# Fitting a minibinder to an oxidoreductase

An arginine sits on a surface helix of our target, an NAD(P)H-dependent oxidoreductase from Hyphomicrobiales. It offers a binder both a positive charge to pair with and a long hydrocarbon stem to lean on.

Target sequence: MCHLGGCGYTPATGGASASPTIQKRDQGGNVPKQPPGILVLAGSNRKGSFNQQLADAYAAELAKLDCTVTRILLSDYPLPLMDEDLEAEKGLPENAVRLARQFHSHQGIVVVGPEYNGTLTPLTKNMIDWISRVSTHNGQPVVPYKSKPCAIASASDGAMGGYSSLSHLRHVLSRLGMLVIPEQLSLAHASTAFDEDGSLKEGRPRTILEAACRSLVEKARLLG

Starting binder, 63 residues: MSAEERRLERLLQEEAEEQPEFNQAIREKFGRAPTPKEWREFWEEYRERFRERVRREEEEERR

Structure prediction before any mutation:
Amino acid sequence: MCHLGGCGYTPATGGASASPTIQKRDQGGNVPKQPPGILVLAGSNRKGSFNQQLADAYAAELAKLDCTVTRILLSDYPLPLMDEDLEAEKGLPENAVRLARQFHSHQGIVVVGPEYNGTLTPLTKNMIDWISRVSTHNGQPVVPYKSKPCAIASASDGAMGGYSSLSHLRHVLSRLGMLVIPEQLSLAHASTAFDEDGSLKEGRPRTILEAACRSLVEKARLLG
Amino acid sequence: MSAEERRLERLLQEEAEEQPEFNQAIREKFGRAPTPKEWREFWEEYRERFRERVRREEEEERR
Repeated sequence: MCHLGGCGYTPATGGASASPTIQKRDQGGNVPKQPPGILVLAGSNRKGSFNQQLADAYAAELAKLDCTVTRILLSDYPLPLMDEDLEAEKGLPENAVRLARQFHSHQGIVVVGPEYNGTLTPLTKNMIDWISRVSTHNGQPVVPYKSKPCAIASASDGAMGGYSSLSHLRHVLSRLGMLVIPEQLSLAHASTAFDEDGSLKEGRPRTILEAACRSLVEKARLLG
Repeated sequence: MSAEERRLERLLQEEAEEQPEFNQAIREKFGRAPTPKEWREFWEEYRERFRERVRREEEEERR
């Protein structure tokens, strides 16, 4: 139970039932002892953008589930445009290490990315590229992508809701080894899609968001 | 350790402290699942307070 501070156990409450199933799962499965941590970010620096609003809706829905939620703003992690000469001369940007550690330490990720010209924004792609450069910190592995469940979404006031960009985002993240779940949301007509309390209006987008959050937490618990 | 390395380690430590504190604080504040607007507003307020606390602690260390 997330609210009562229970670890990500949810197995039978009888501790004396140390069944072989529990032992096998702990040895072969990557189920954490505490609830999975889910990282939520939007690929937009614009205050109050539709993608920030959608990220907030994901965070609030996740808060209902047996997980912890970390919401970050990419504006707190400014990065130069990806540049291999810069990396060679100055090493990894501090904020690339910070972001990679955030991805590494969470069992599931939500990326809400706007669409520019049918694909990812430069901000989103640049973040992804810099994080991919980080493989160690203080002698320890940093694994931001491989085998990590991820939910993706996009919002726009247009009729397509960023649909084209999600196929590109899925491709990029899958190529890096993420387990991008099927439940994605392209939120069209975003200016009228939210209720006064920030929730998505009743309808199919809300159903998709709820299903995506449930699926993400389930995968993060099993794989994280 | 260089000044840049110390700064990075401090930022990582601050993030490690902020995240669990926020999760506890939001559960205590609402006692139920917050709406997205409530979540965002509380999170924004919490971030501002956390950063102000860190800033004050840094100033005290410089004295």

That arginine is the target's Arg98, and it faces the binder's first helix. The second helix runs past the target's Asp56, Ala60 and Asp76. Each mutant is built on the best design so far, called the template, and compared with it. All structures and shifts in binding here come from computation, not experiment.

## 1. E15F

E15F is predicted to diminish binding sharply. In the first helix, Glu15 forms a salt bridge with the target's Arg98 and hydrogen-bonds to Tyr77. Phenylalanine can do neither, which may be why the mutant finds no reliable placement.

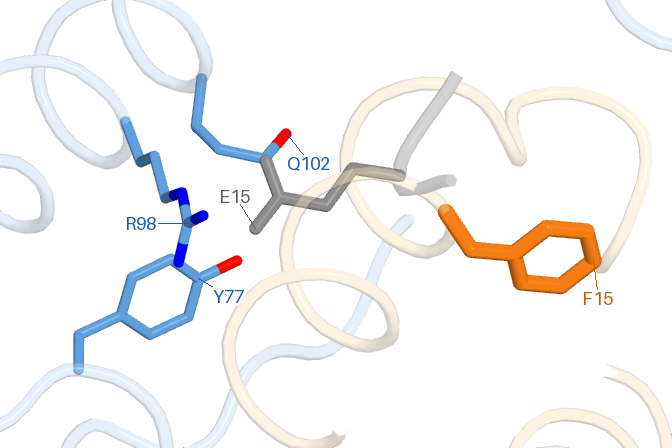
E15F near Tyr77, Arg98 and Gln102, with the old side chain gray, the new one orange and target residues blue. Only one of the repeated predictions is pictured each time, with dashes for its possible hydrogen bonds; the text follows the consensus of the predictions, so the two can differ.

## 2. L8F/A33P

Predicted affinity is higher for L8F/A33P, which becomes the template. Phe8 keeps leucine's neighbors on the target: Glu94, Val97, Arg98 and His137. Loop residue Pro33, like alanine, touches the target's Lys64. Binder Leu11 and Glu15 give up packing against Glu94 and Tyr77, respectively. The ring may fill its site better, or proline may stiffen the loop; the contacts cannot say.

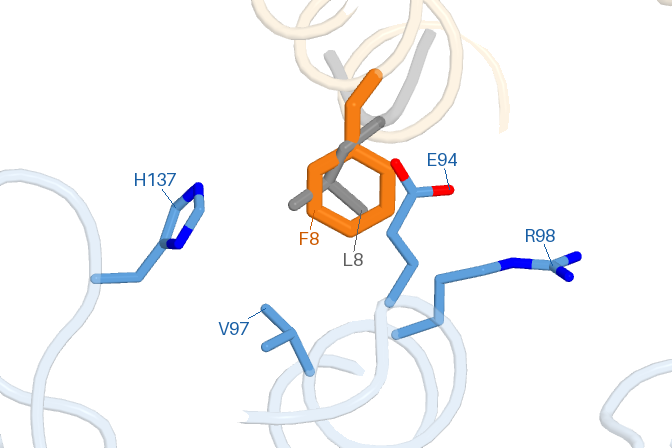
L8F beside the target's Glu94, Val97, Arg98 and His137.

## 3. L12M

L12M lowers predicted affinity. Leu12, in the first helix, nestles against the target's Arg98, Arg101 and His137. Methionine loses Arg98, suggesting that leucine's branched tip fits better.

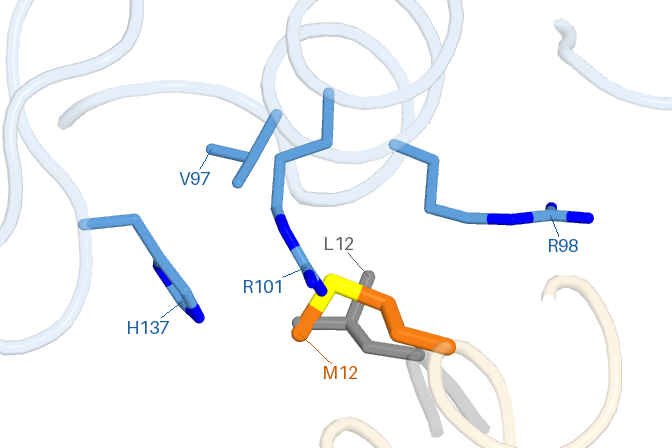
L12M among the target's Val97, Arg98, Arg101 and His137.

## 4. F8Y/N23H

With F8Y/N23H, predicted affinity falls steeply, and the modelled complex is uncertain. Tyrosine adds a hydroxyl where Phe8 meets the target's Val97. Histidine replaces Asn23, whose amide hydrogen-bonds to the backbone of target Val69. Either could be responsible.

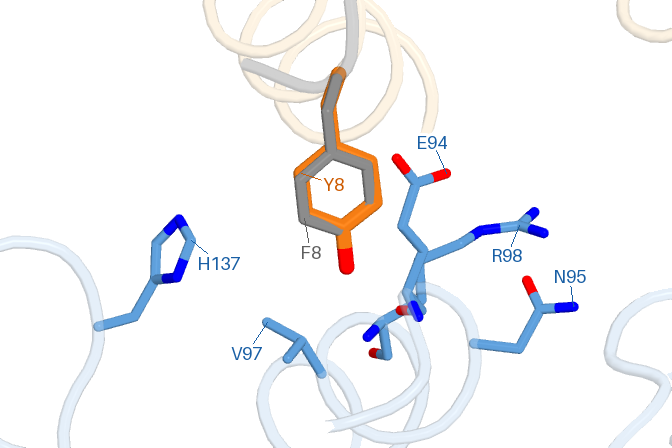
F8Y overlaid on the template's pose, near the target's Glu94, Val97, Arg98 and His137.

## 5. Q19M

Q19M is predicted to diminish binding. Methionine preserves this first-helix position's contact with the target's Thr70 but drops the hydrogen bond to Gln102. A polar tip seems useful here.

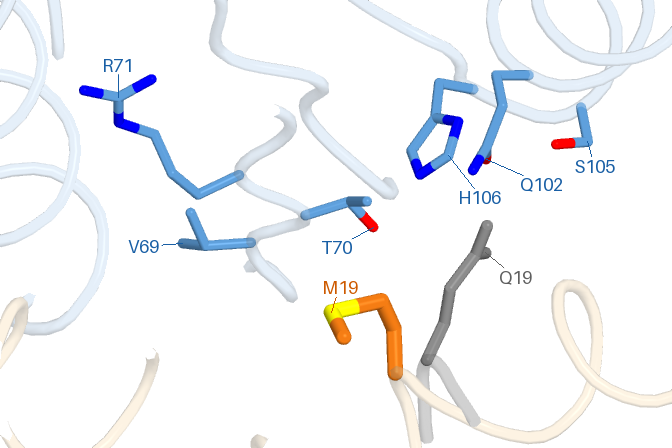
Q19M near the target's Thr70, Gln102 and His106.

## 6. E9T/R47Y

Predicted affinity is far lower for E9T/R47Y, with no dependable docking. Binder Glu9 hydrogen-bonds to the target's His137 and Asn138, a loop that threonine may be too short to reach. In the second helix, tyrosine also removes the charge that pairs Arg47 with target Asp76.

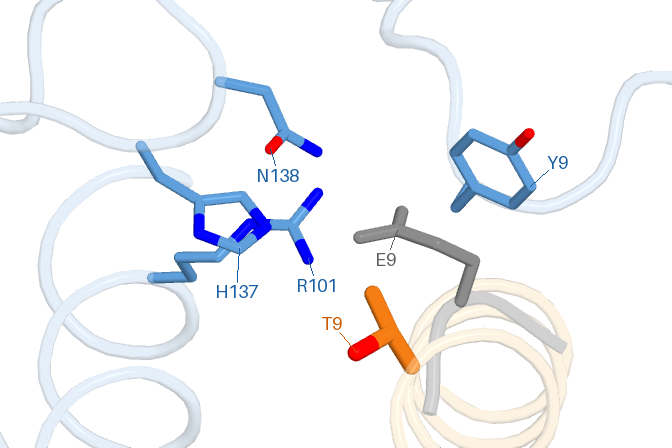
E9T near the target's Arg101, His137 and Asn138.

## 7. F8L/W39Y

F8L/W39Y is predicted to diminish binding. The restored Leu8 misses the target's Arg98. In the second helix, Tyr39 retains tryptophan's contacts with target Ala59 and Arg71 but loses Ala60 and Val69, and binder Asn23 lets go of its strand. The hydroxyl may suit this nonpolar patch poorly, though its effect is not isolated.

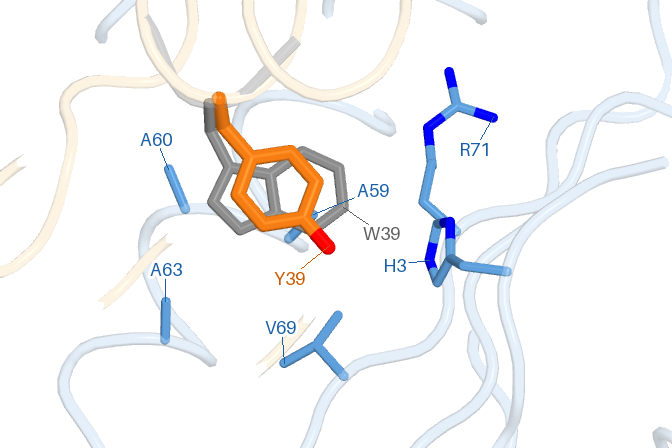
W39Y beside the target's Ala59, Ala60, Val69 and Arg71.

## 8. E15D/R40E

E15D/R40E brings a large drop in predicted affinity and leaves the binding mode unresolved. Aspartate shortens the acid that reaches the target's Arg98. Binder Arg40 forms a salt bridge with target Asp56, which glutamate would probably repel.

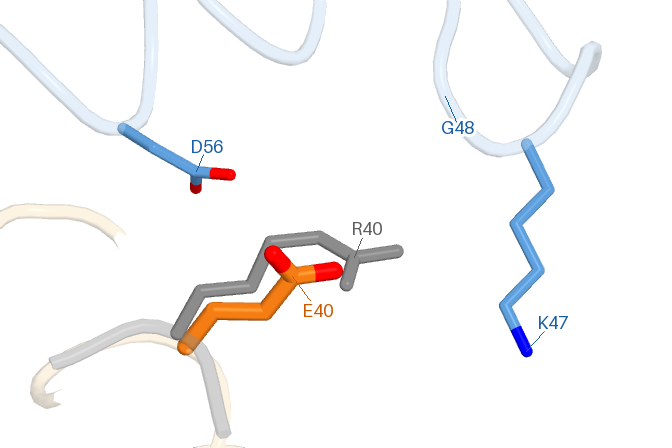
R40E near the target's Lys47 and Asp56.

## 9. E15R/W39A

Predicted affinity is much lower with E15R/W39A, and no trustworthy pose emerges. Arg15 would bring a positive charge to the target's Arg98, while Ala39 strips away the ring covering target Ala59, Ala60 and Val69. Both are plausible costs.

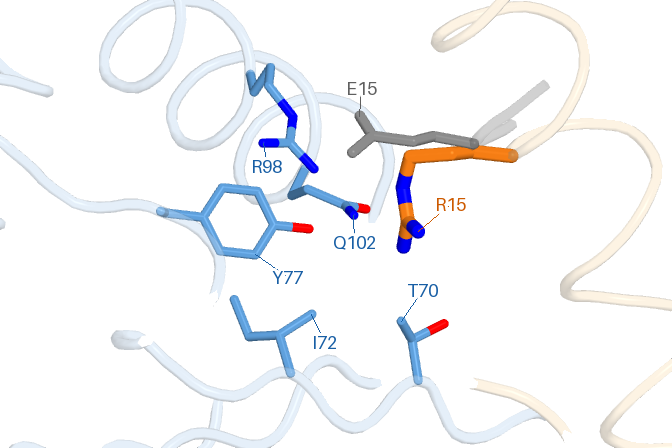
E15R overlaid on the template's pose, near the target's Tyr77, Arg98 and Gln102.

## 10. W43N

W43N is predicted to boost binding and is carried forward. Trp43, in the second helix, lies across the target's Arg71, Ile72 and Leu73 and hydrogen-bonds to the Arg71 backbone. Asparagine keeps that bond and the Arg71 contact but sheds the rest. The bulk appears dispensable, although the contacts do not explain the gain.

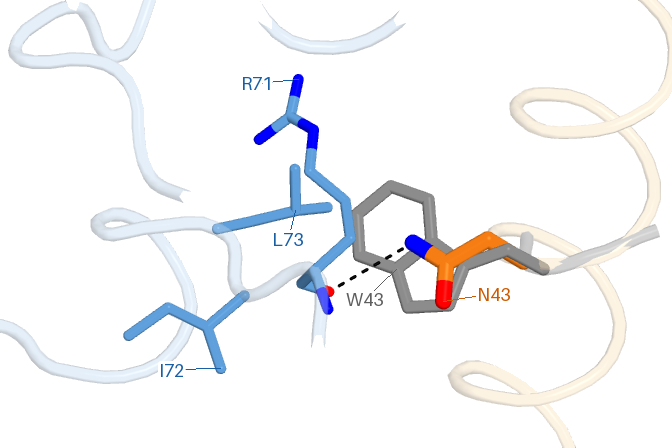
W43N alongside the target's Arg71, Ile72 and Leu73.

## 11. L12V/R47E

L12V/R47E is predicted to diminish binding greatly. The shorter Val12 touches only the target's Arg101, losing Arg98 and His137. Glu47 turns the salt bridge with target Asp76 into a meeting of like charges. Poorer packing and repulsion may both contribute.

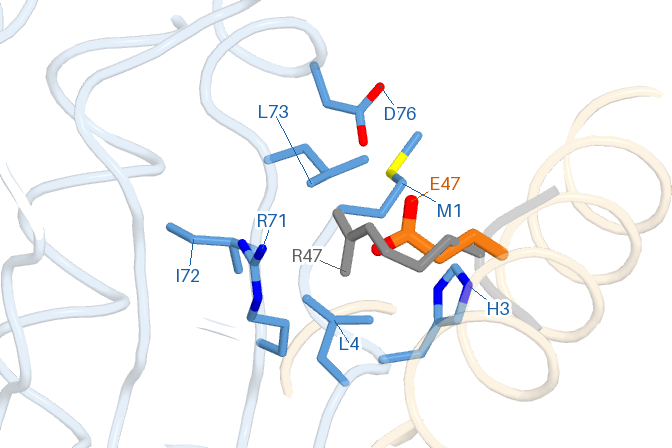
R47E near the target's Ile72, Leu73 and Asp76.

## 12. A3K

A3K leaves predicted affinity essentially unchanged, so the template stays. Neither side chain makes lasting target contact from the start of the first helix. Binder Gln19 loses a hydrogen bond to target His106, at no evident cost.

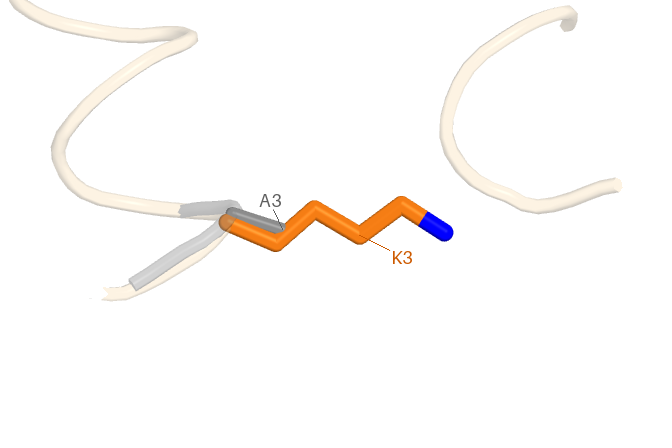
A3K, with no target residue close enough to draw.

## 13. Q19H/N23L

For Q19H/N23L, predicted affinity is far lower and the placement doubtful. In this template, Gln19 hydrogen-bonds to the target's Thr70 and His106, and Asn23 to the Val69 backbone. Histidine may not match glutamine's reach, and leucine's side chain cannot hydrogen-bond at all.

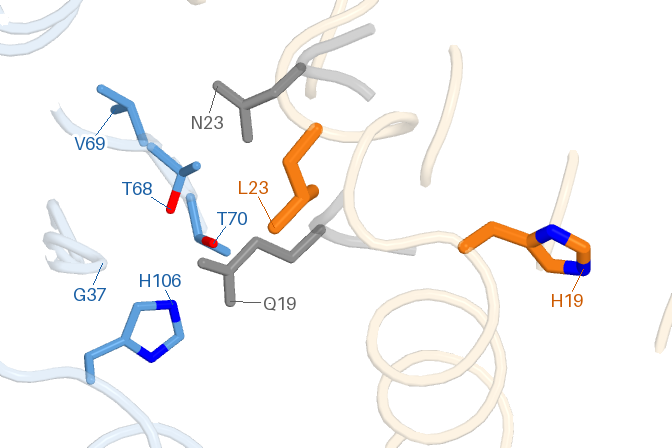
Q19H/N23L overlaid on the template's pose, near the target's Thr68, Val69, Thr70 and His106.

## 14. N23D

N23D is predicted to diminish binding. Aspartate still rests against the target's Thr68, but the bond to the Val69 backbone disappears. The shapes are nearly identical, so asparagine's ability to donate a hydrogen bond is probably what counts.

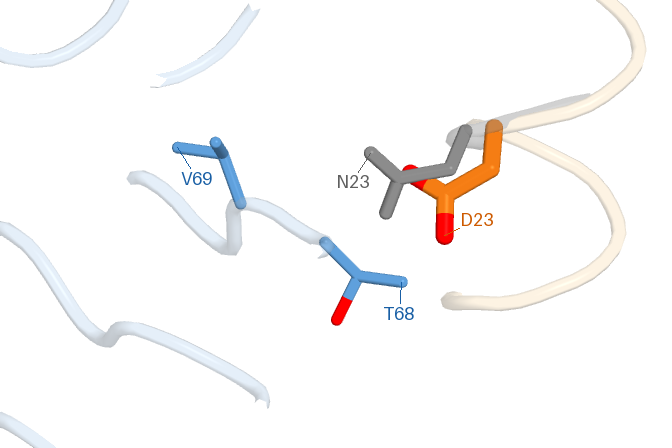
N23D beside the target's Thr68 and Val69.

## 15. W39F/R51Y

Predicted affinity is higher with W39F/R51Y, making it the new template. Phe39 holds on to the target's Ala59, Ala60 and Val69, and exchanges Ala63 for Arg71. Farther along the second helix, Tyr51 trades arginine's salt bridge with target Asp76 for packing against it and a hydrogen bond to Arg98. Binder Glu15 loses its bond to target Tyr77. Either change could supply the gain.

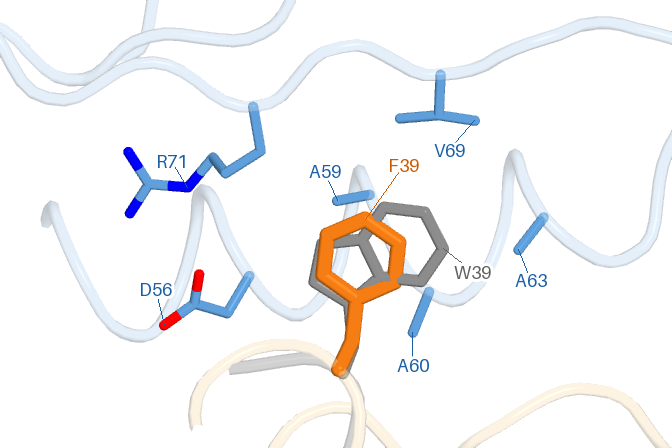
W39F among the target's Ala59, Ala60, Ala63, Val69 and Arg71.

## 16. N23L/Y51K

N23L/Y51K cuts predicted affinity severely. Leu23 loses the backbone hydrogen bond and only grazes the target around Thr68 and Val69. Lys51 forms a salt bridge with target Asp76 but gives up Arg98. The binder shifts: its Glu9 and Gln19 gain bonds to target Arg101 and Val69, while its Arg7 parts from Glu94 and its Phe8 from Glu94 and Val97. The new bonds apparently cannot compensate.

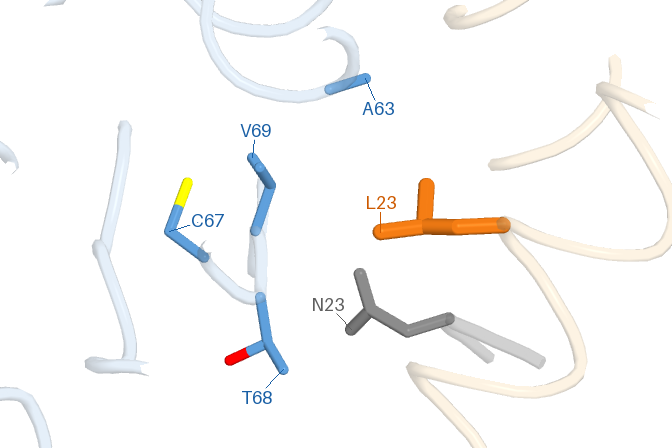
N23L near the target's Ala63, Cys67, Thr68 and Val69.

## What this target wants

The best design is mutant 15, carrying L8F/A33P/W39F/W43N/R51Y. Its modelled interface is confident, and its predicted affinity is far higher than the starting binder's.

Final binder: MSAEERRFERLLQEEAEEQPEFNQAIREKFGRPPTPKEFREFNEEYRERFYERVRREEEEERR

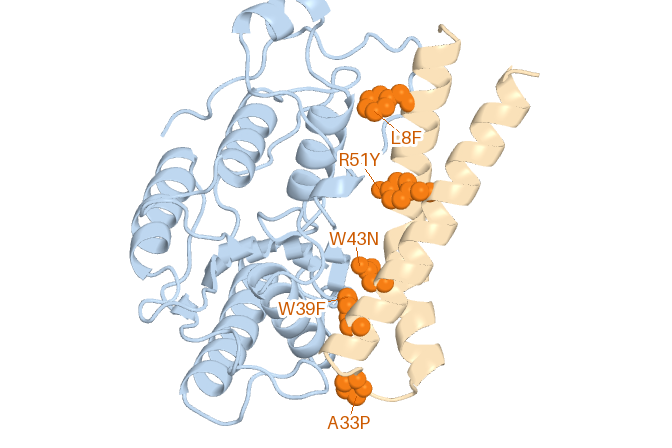
The final complex, with the target pale blue, the binder pale orange and side chains that differ from the start as orange spheres.

The predictions favor surrounding the target's Arg98 with binder Phe8 and Leu12 for packing, Glu15 for charge and Tyr51 for a hydrogen bond. Along the target's strand, they favor amides: Gln19, plus Asn23 and Asn43 bonding to the backbone. The patch around target Ala60 suits a nonpolar ring, Phe39, with Pro36 nearby and Pro33 in the preceding loop.

They also favor keeping binder Arg40 and Arg47 opposite target Asp56 and Asp76, and Glu9 beside His137 and Asn138. These preferences, like those at 8, 33, 39 and 51, rest on paired changes and are less certain.

The predictions argue against placing like charges together, replacing Glu15 or Leu12, and removing the amide at 19 or 23. Extra bulk is not always an advantage: at 43, asparagine is preferred to tryptophan.